The target was the DNA-binding protein FE036_03250, or possibly one domain of it. Its site was a helical surface rich in glutamine, with charged residues and several hydrophobic side chains mixed in.

Target sequence: MDEAEEIKRRMLQQMQQQLEEEQRQQAEQQIVAAQKKALLRHILTSEARGRLERIRMAKPEDAEYVENQLIHLYQLGRIREKLDDEKFKILLKHLMPKKRDIKIRRV

The starting design was a helical minibinder of 78 residues: SDSDRRIEEHLRAAEYYLSPEDRAWLRARVREFRAGPNAREAIEAIRAHFERNPPPGAAVFTYLLNQLLLAMRRALAQ

Backbone model:
Amino acid sequence: MDEAEEIKRRMLQQMQQQLEEEQRQQAEQQIVAAQKKALLRHILTSEARGRLERIRMAKPEDAEYVENQLIHLYQLGRIREKLDDEKFKILLKHLMPKKRDIKIRRV
Amino acid sequence: SDSDRRIEEHLRAAEYYLSPEDRAWLRARVREFRAGPNAREAIEAIRAHFERNPPPGAAVFTYLLNQLLLAMRRALAQ
């Protein structure tokens, strides 16, 4: 077996290892995403989750911010019962101020 | 860096539910991770410790811990 064939074999092995690592990272991300989804089902009623999904379709960054705030409030014990859509709308007003009236929030 | 900021955010979220002893222990492991030579061992030590010693509120904590561990693993892959 010449040196060119050895280099080719090593190269293919490295590509295999890279693919396996990418698959592992993608699987880990899917597990974390499923855990978040399960937590949100404990926090929000189905109608409220539908509203969150509509927010995600329009602005994914805003949906992620809201999800993180909901999980944080749940950890603090501030959410004892599932939030229905009416309570969720009220919470959203406090989390997401009007575009035109945004003050400098922090320094 | 962005990686350090993300790790710190997830660390603060996870440690909120921990005893002072577990917070100190977790922060020590994150310092070992940041130091470099034993970063992979630090990640595994965190995972194994809380698997053996789950804190109260396991579902929320498990989610927050897995976010921290994923952020640390991604930083190593850089």

All structures and binding outcomes here came from computation, and nothing was measured.

At the start, binder helix 4 supplied most of the interface, with Y63 lying against target V32, Q35, K36, L39 and I71. From helix 1, Y16 and Y17 reached target L76 and Q75, respectively. Each mutant of the binder was compared with the working design, meaning the best one so far.

The first mutant, Q67→I + R74→A, changed two helix 4 residues: Q67 had grazed target V32, and R74 had hydrogen-bonded to target Q29. It was predicted to bind less tightly than the working design. No reliable pose emerged. Losing the hydrogen bond may have mattered, but neither substitution was tested alone.

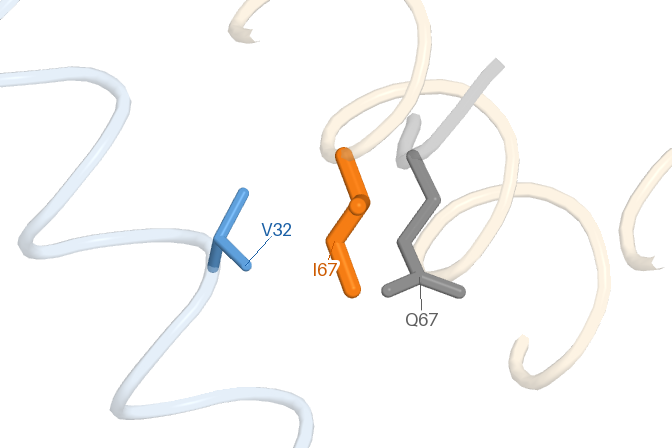
Q67→I beside target V32, with the old side chain gray, the new one orange and the target's residues blue. Throughout, dashed lines are the polar contacts of just the one model drawn; the text follows the consensus of the predictions, so the two can differ.

Y63→T + N66→H replaced the broadly packed tyrosine and a helix 4 asparagine that had hydrogen-bonded to target Q35. I'd call this pair a predicted loss for binding. Its placement was uncertain, though a small threonine probably could not cover the surface that the ring had covered.

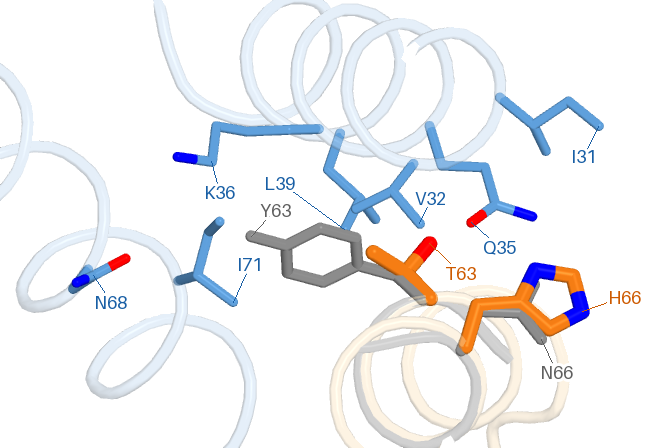
Y63→T + N66→H laid onto the earlier pose, with target I31, V32, Q35, K36, L39, N68 and I71.

V60→R + N66→A changed the same asparagine and a helix 4 valine that had rested against target Y74 and Q75. Per the model, the pair probably lowered affinity. New contacts could not be assigned. Arginine may have been too long and polar for the valine's place, and alanine had no side-chain group to bond with.

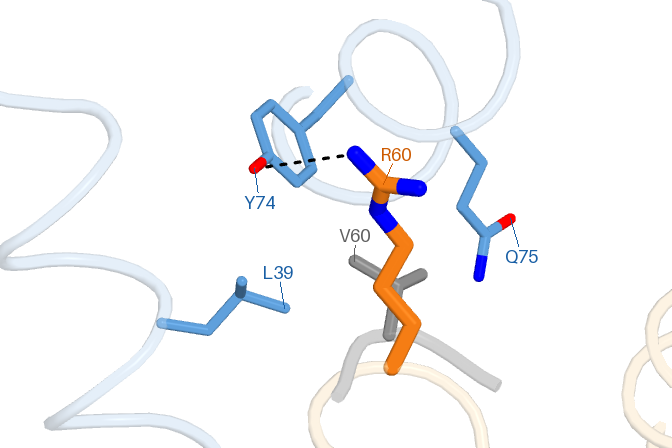
V60→R beside target L39, Y74 and Q75.

Y17→S + V60→R combined that arginine with a change in helix 1, where Y17 had leaned on target Q75. This mutant was expected to bind more weakly than the working design. It gave no trustworthy pose, but both substitutions could have disturbed packing around the same target glutamine.

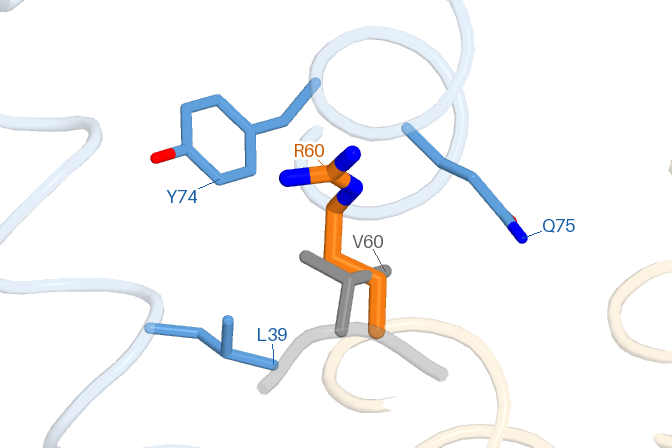
V60→R, from the pair with Y17→S, near target L39, Y74 and Q75.

L64→I altered a helix 4 residue that had no consistent contact with the target. I'd count it as a loss in predicted binding. The complex was poorly defined, and the contacts did not explain the result.

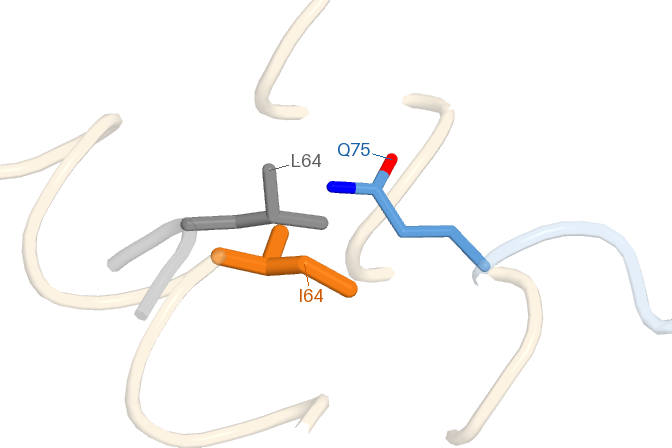
L64→I beside target Q75.

Y63→F removed only the hydroxyl from the ring lying against target V32, Q35, K36, L39 and I71. The model suggested that affinity fell. No dependable pose showed why, but this single substitution implied that the hydroxyl mattered, perhaps as a hydrogen-bonding group.

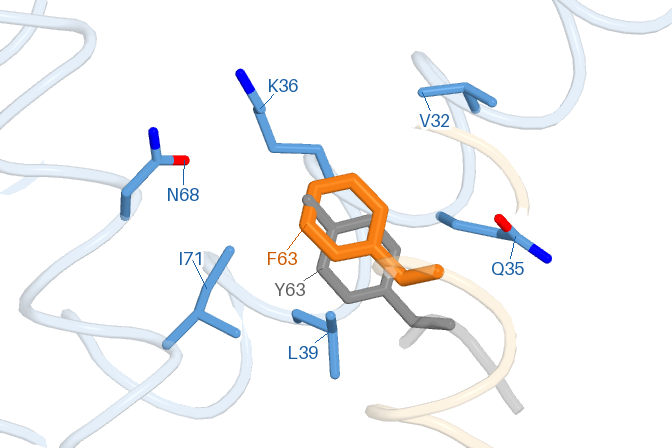
Y63→F among target V32, Q35, K36, L39, N68 and I71.

L64→Y put an aromatic ring in place of the leucine that lacked a steady target partner. The mutant was computed to bind less tightly than the working design. Its contacts remained unknown, but extra bulk here was apparently not enough to help.

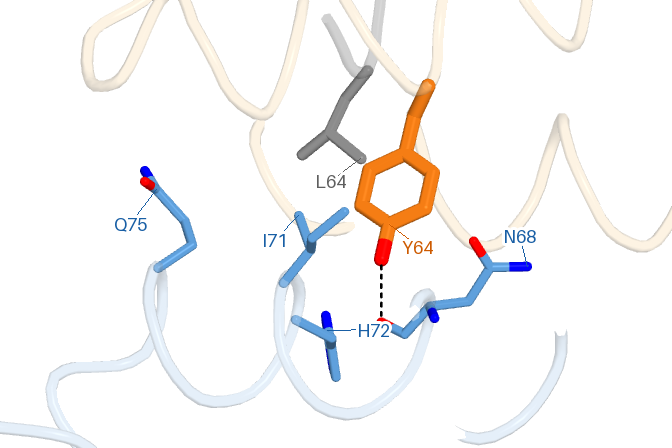
L64→Y near target N68, I71, H72 and Q75.

L70→Y + R73→V lay farther along helix 4, where L70 had touched target Q29 and R73 target E28. I'd call the pair a setback for predicted binding. It could not be placed reliably. Removing a positive charge beside a glutamate was one possible cause, and crowding by the tyrosine another.

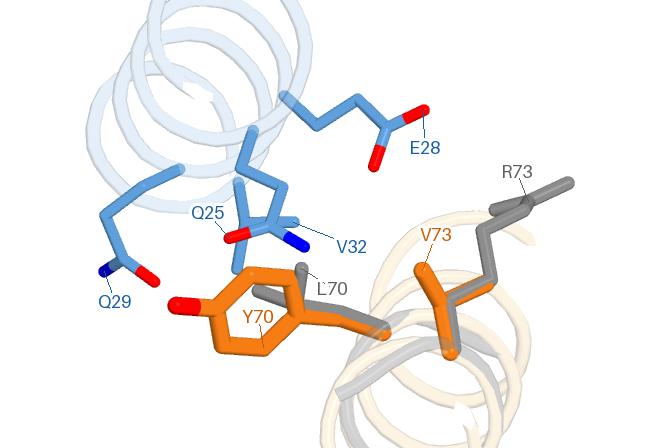
L70→Y + R73→V laid onto the earlier pose, with target Q25, E28, Q29 and V32.

Y17→L + A77→Q changed the tyrosine against target Q75 and an alanine, late in helix 4, that had brushed target Q25. Per the model, affinity probably dropped. With no clear pose, the loss of the ring's packing was only a tentative explanation.

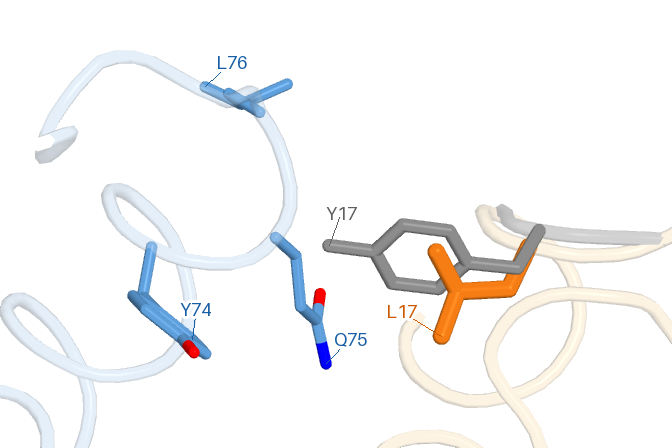
Y17→L laid onto the earlier pose, with target Y74, Q75 and L76.

N66→H + L70→H placed histidines where the binder had hydrogen-bonded to target Q35 and touched target Q29. This mutant was predicted to hold the target less tightly. Its geometry was unresolved, so the cost could have come from either position or both.

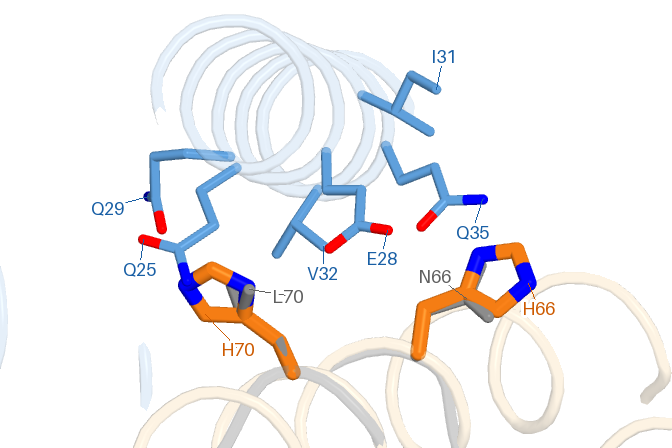
N66→H + L70→H laid onto the earlier pose, with target Q25, E28, Q29, I31, V32 and Q35.

N66→H + R74→E replaced the hydrogen-bond partners of target Q35 and Q29. I'd put it down as a loss in modelled binding, so the start remained the working design. No firm pose was obtained, though the new glutamate may have been repelled by target E28.

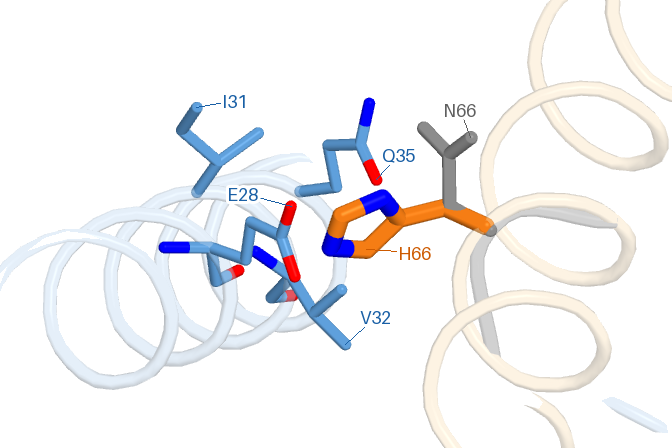
N66→H laid onto the earlier pose, with target E28, I31, V32 and Q35.

T62→S removed a methyl group from a helix 4 residue that had only skimmed target Q35. Per the model, it probably raised affinity by a large margin, and it became the working design. S62 hydrogen-bonded to target Q35. Elsewhere, binder R40 in helix 3 gained a salt bridge to target E21, and binder R73 settled against target Q25. The unbranched serine may have aimed its hydroxyl more freely and let the whole binder seat better.

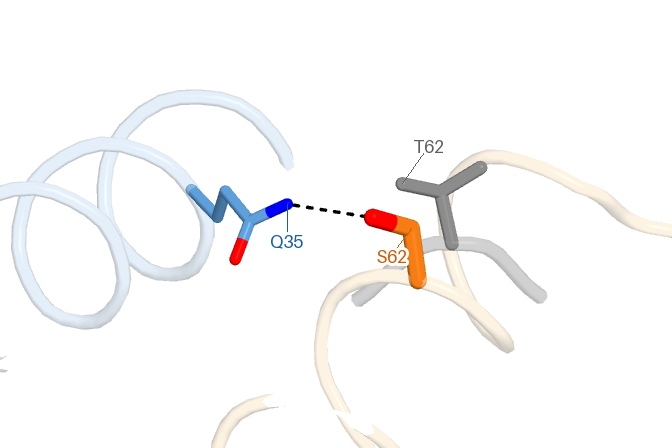
T62→S beside target Q35.

L64→V shortened a leucine that now lightly touched target Q75. The mutant was predicted to bind far less tightly than the working design and was dropped. V64 made no lasting target contact. Valine, like isoleucine, branches at the β-carbon and suits helices less well than leucine, which might explain why both fared poorly.

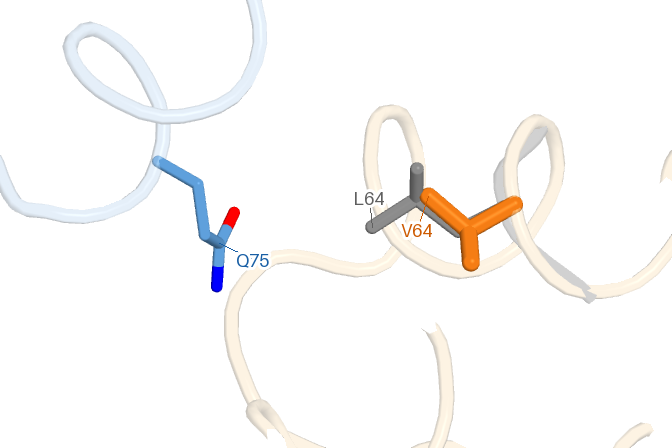
L64→V beside target Q75.

A13→R + L64→W enlarged that same leucine and a helix 1 alanine with no regular target contact. I'd call the pair a winner for predicted binding, and both were carried forward. R13 lay against target H72 and made a backbone hydrogen bond with target Q75. W64 covered target N68, I71 and H72 and also hydrogen-bonded to target Q75.

Among other shifts, binder Y63 gained a hydrogen bond to target N68 and binder Q67 packed against target V32, while binder R73 let go of target Q25. The two larger side chains plausibly reached surface that had been underused. Neither could be credited alone, particularly as tyrosine at position 64 had fared poorly in the starting design.

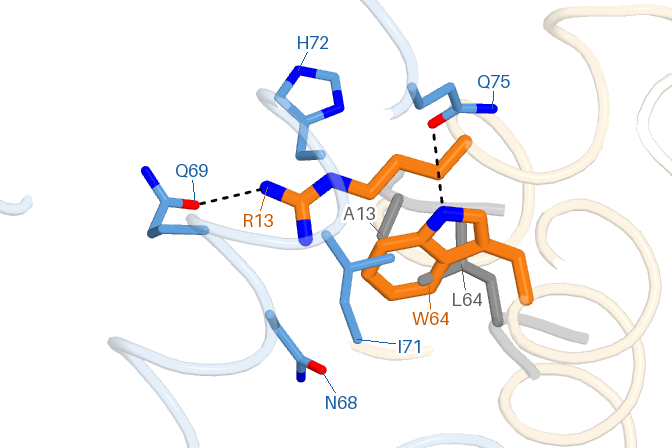
A13→R + L64→W with target N68, Q69, I71, H72 and Q75.

R13→K + L70→F changed the arginine at target H72 and Q75 and the leucine at target Q29. The model suggested little change in affinity, and the working design stood. K13 kept the arginine's contacts, while F70 lay against target E28, I31 and V32. Binder R73 and R74 gained salt bridges to target E21 and E28, respectively, but binder R40 lost its bridge, and binder Y63 and W64 lost some packing. The gains and losses may have cancelled.

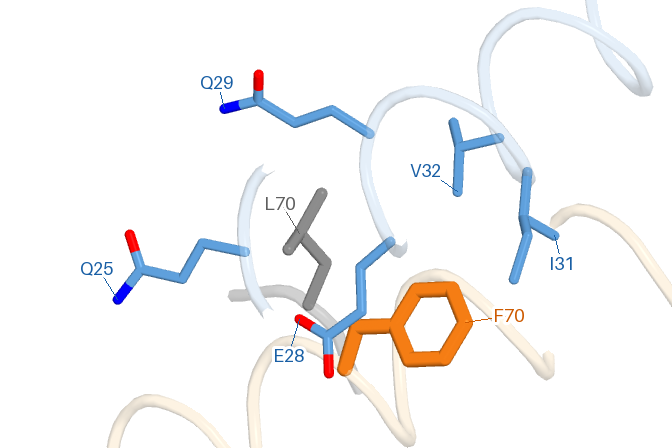
L70→F near target Q25, E28, Q29, I31 and V32.

N66→H + R74→Q again replaced the residues hydrogen-bonded to target Q35 and Q29. This mutant was predicted to bind more tightly and became the working design. H66 hydrogen-bonded to target E28 and packed against it and target I31, while Q74 rested on target Q25. Binder L69 and L70 also closed onto target E28, although binder Y17, Y63 and R73 each gave up a contact.

Histidine's polar ring seemed to suit a glutamate next to an isoleucine. Yet every earlier mutant containing N66→H had fared worse, so any benefit probably depended on its partner substitution or on the changes already adopted.

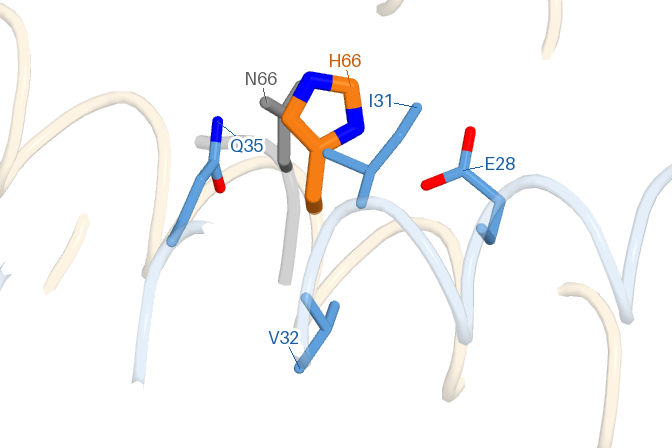
N66→H with target E28, I31, V32 and Q35.

R40→L + V60→R changed the arginine bridging to target E21 and the valine against target Y74 and Q75. I'd call it a heavy loss for predicted binding, and it was not kept. No credible pose remained. Leucine could not form the salt bridge, and V60→R had accompanied a loss each time it appeared, though it was never tested alone.

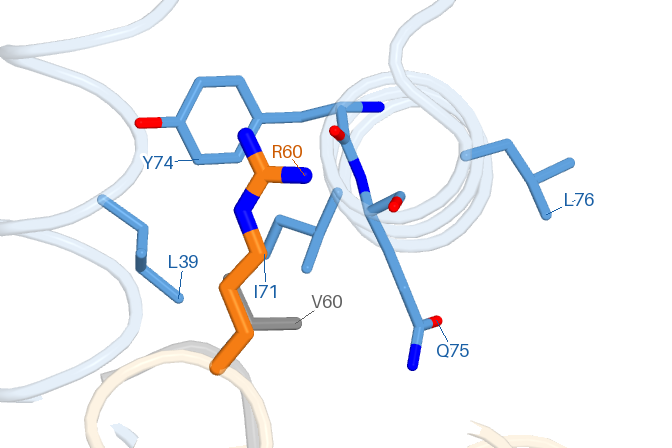
V60→R laid onto the earlier pose, with target L39, I71, Y74, Q75 and L76.

The best design overall carried A13→R + T62→S + L64→W + N66→H + R74→Q. It had a confidently modelled interface and was predicted to bind far better than the start.

Its sequence: SDSDRRIEEHLRRAEYYLSPEDRAWLRARVREFRAGPNAREAIEAIRAHFERNPPPGAAVFSYWLHQLLLAMRQALAQ

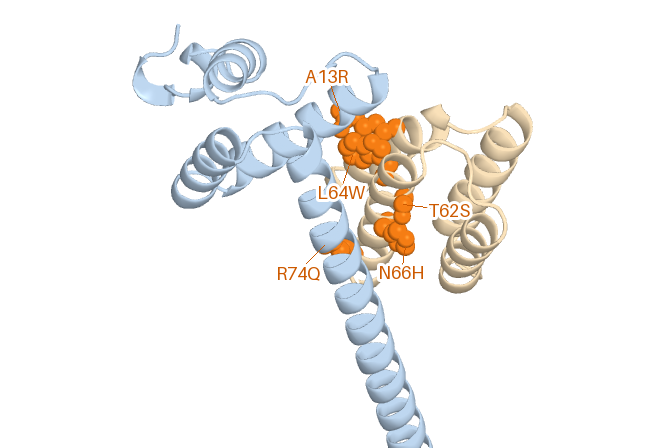
The whole final complex, with the target pale blue, the binder pale orange and the side chains that differ from the start as orange spheres.

The predictions favored an interface carried by binder helix 4, with side chains able both to pack and to hydrogen-bond. The clearest evidence, from single substitutions, supported a small serine at 62 facing target Q35 and a tyrosine at 63, whose ring met target L39 and I71 and whose hydroxyl seemed to matter. Paired substitutions supported tryptophan at 64 with a long basic residue at 13, around target H72 and Q75. In that setting they also supported histidine at 66 with glutamine at 74, near target E28 and Q25.

The predictions disfavored phenylalanine at binder position 63 and isoleucine, valine or tyrosine at 64. Less certainly, since the evidence came from pairs, they favored keeping the binder's aromatic Y17, compact V60 and positively charged R40, and avoiding arginine at 60 or an acidic side chain at 74.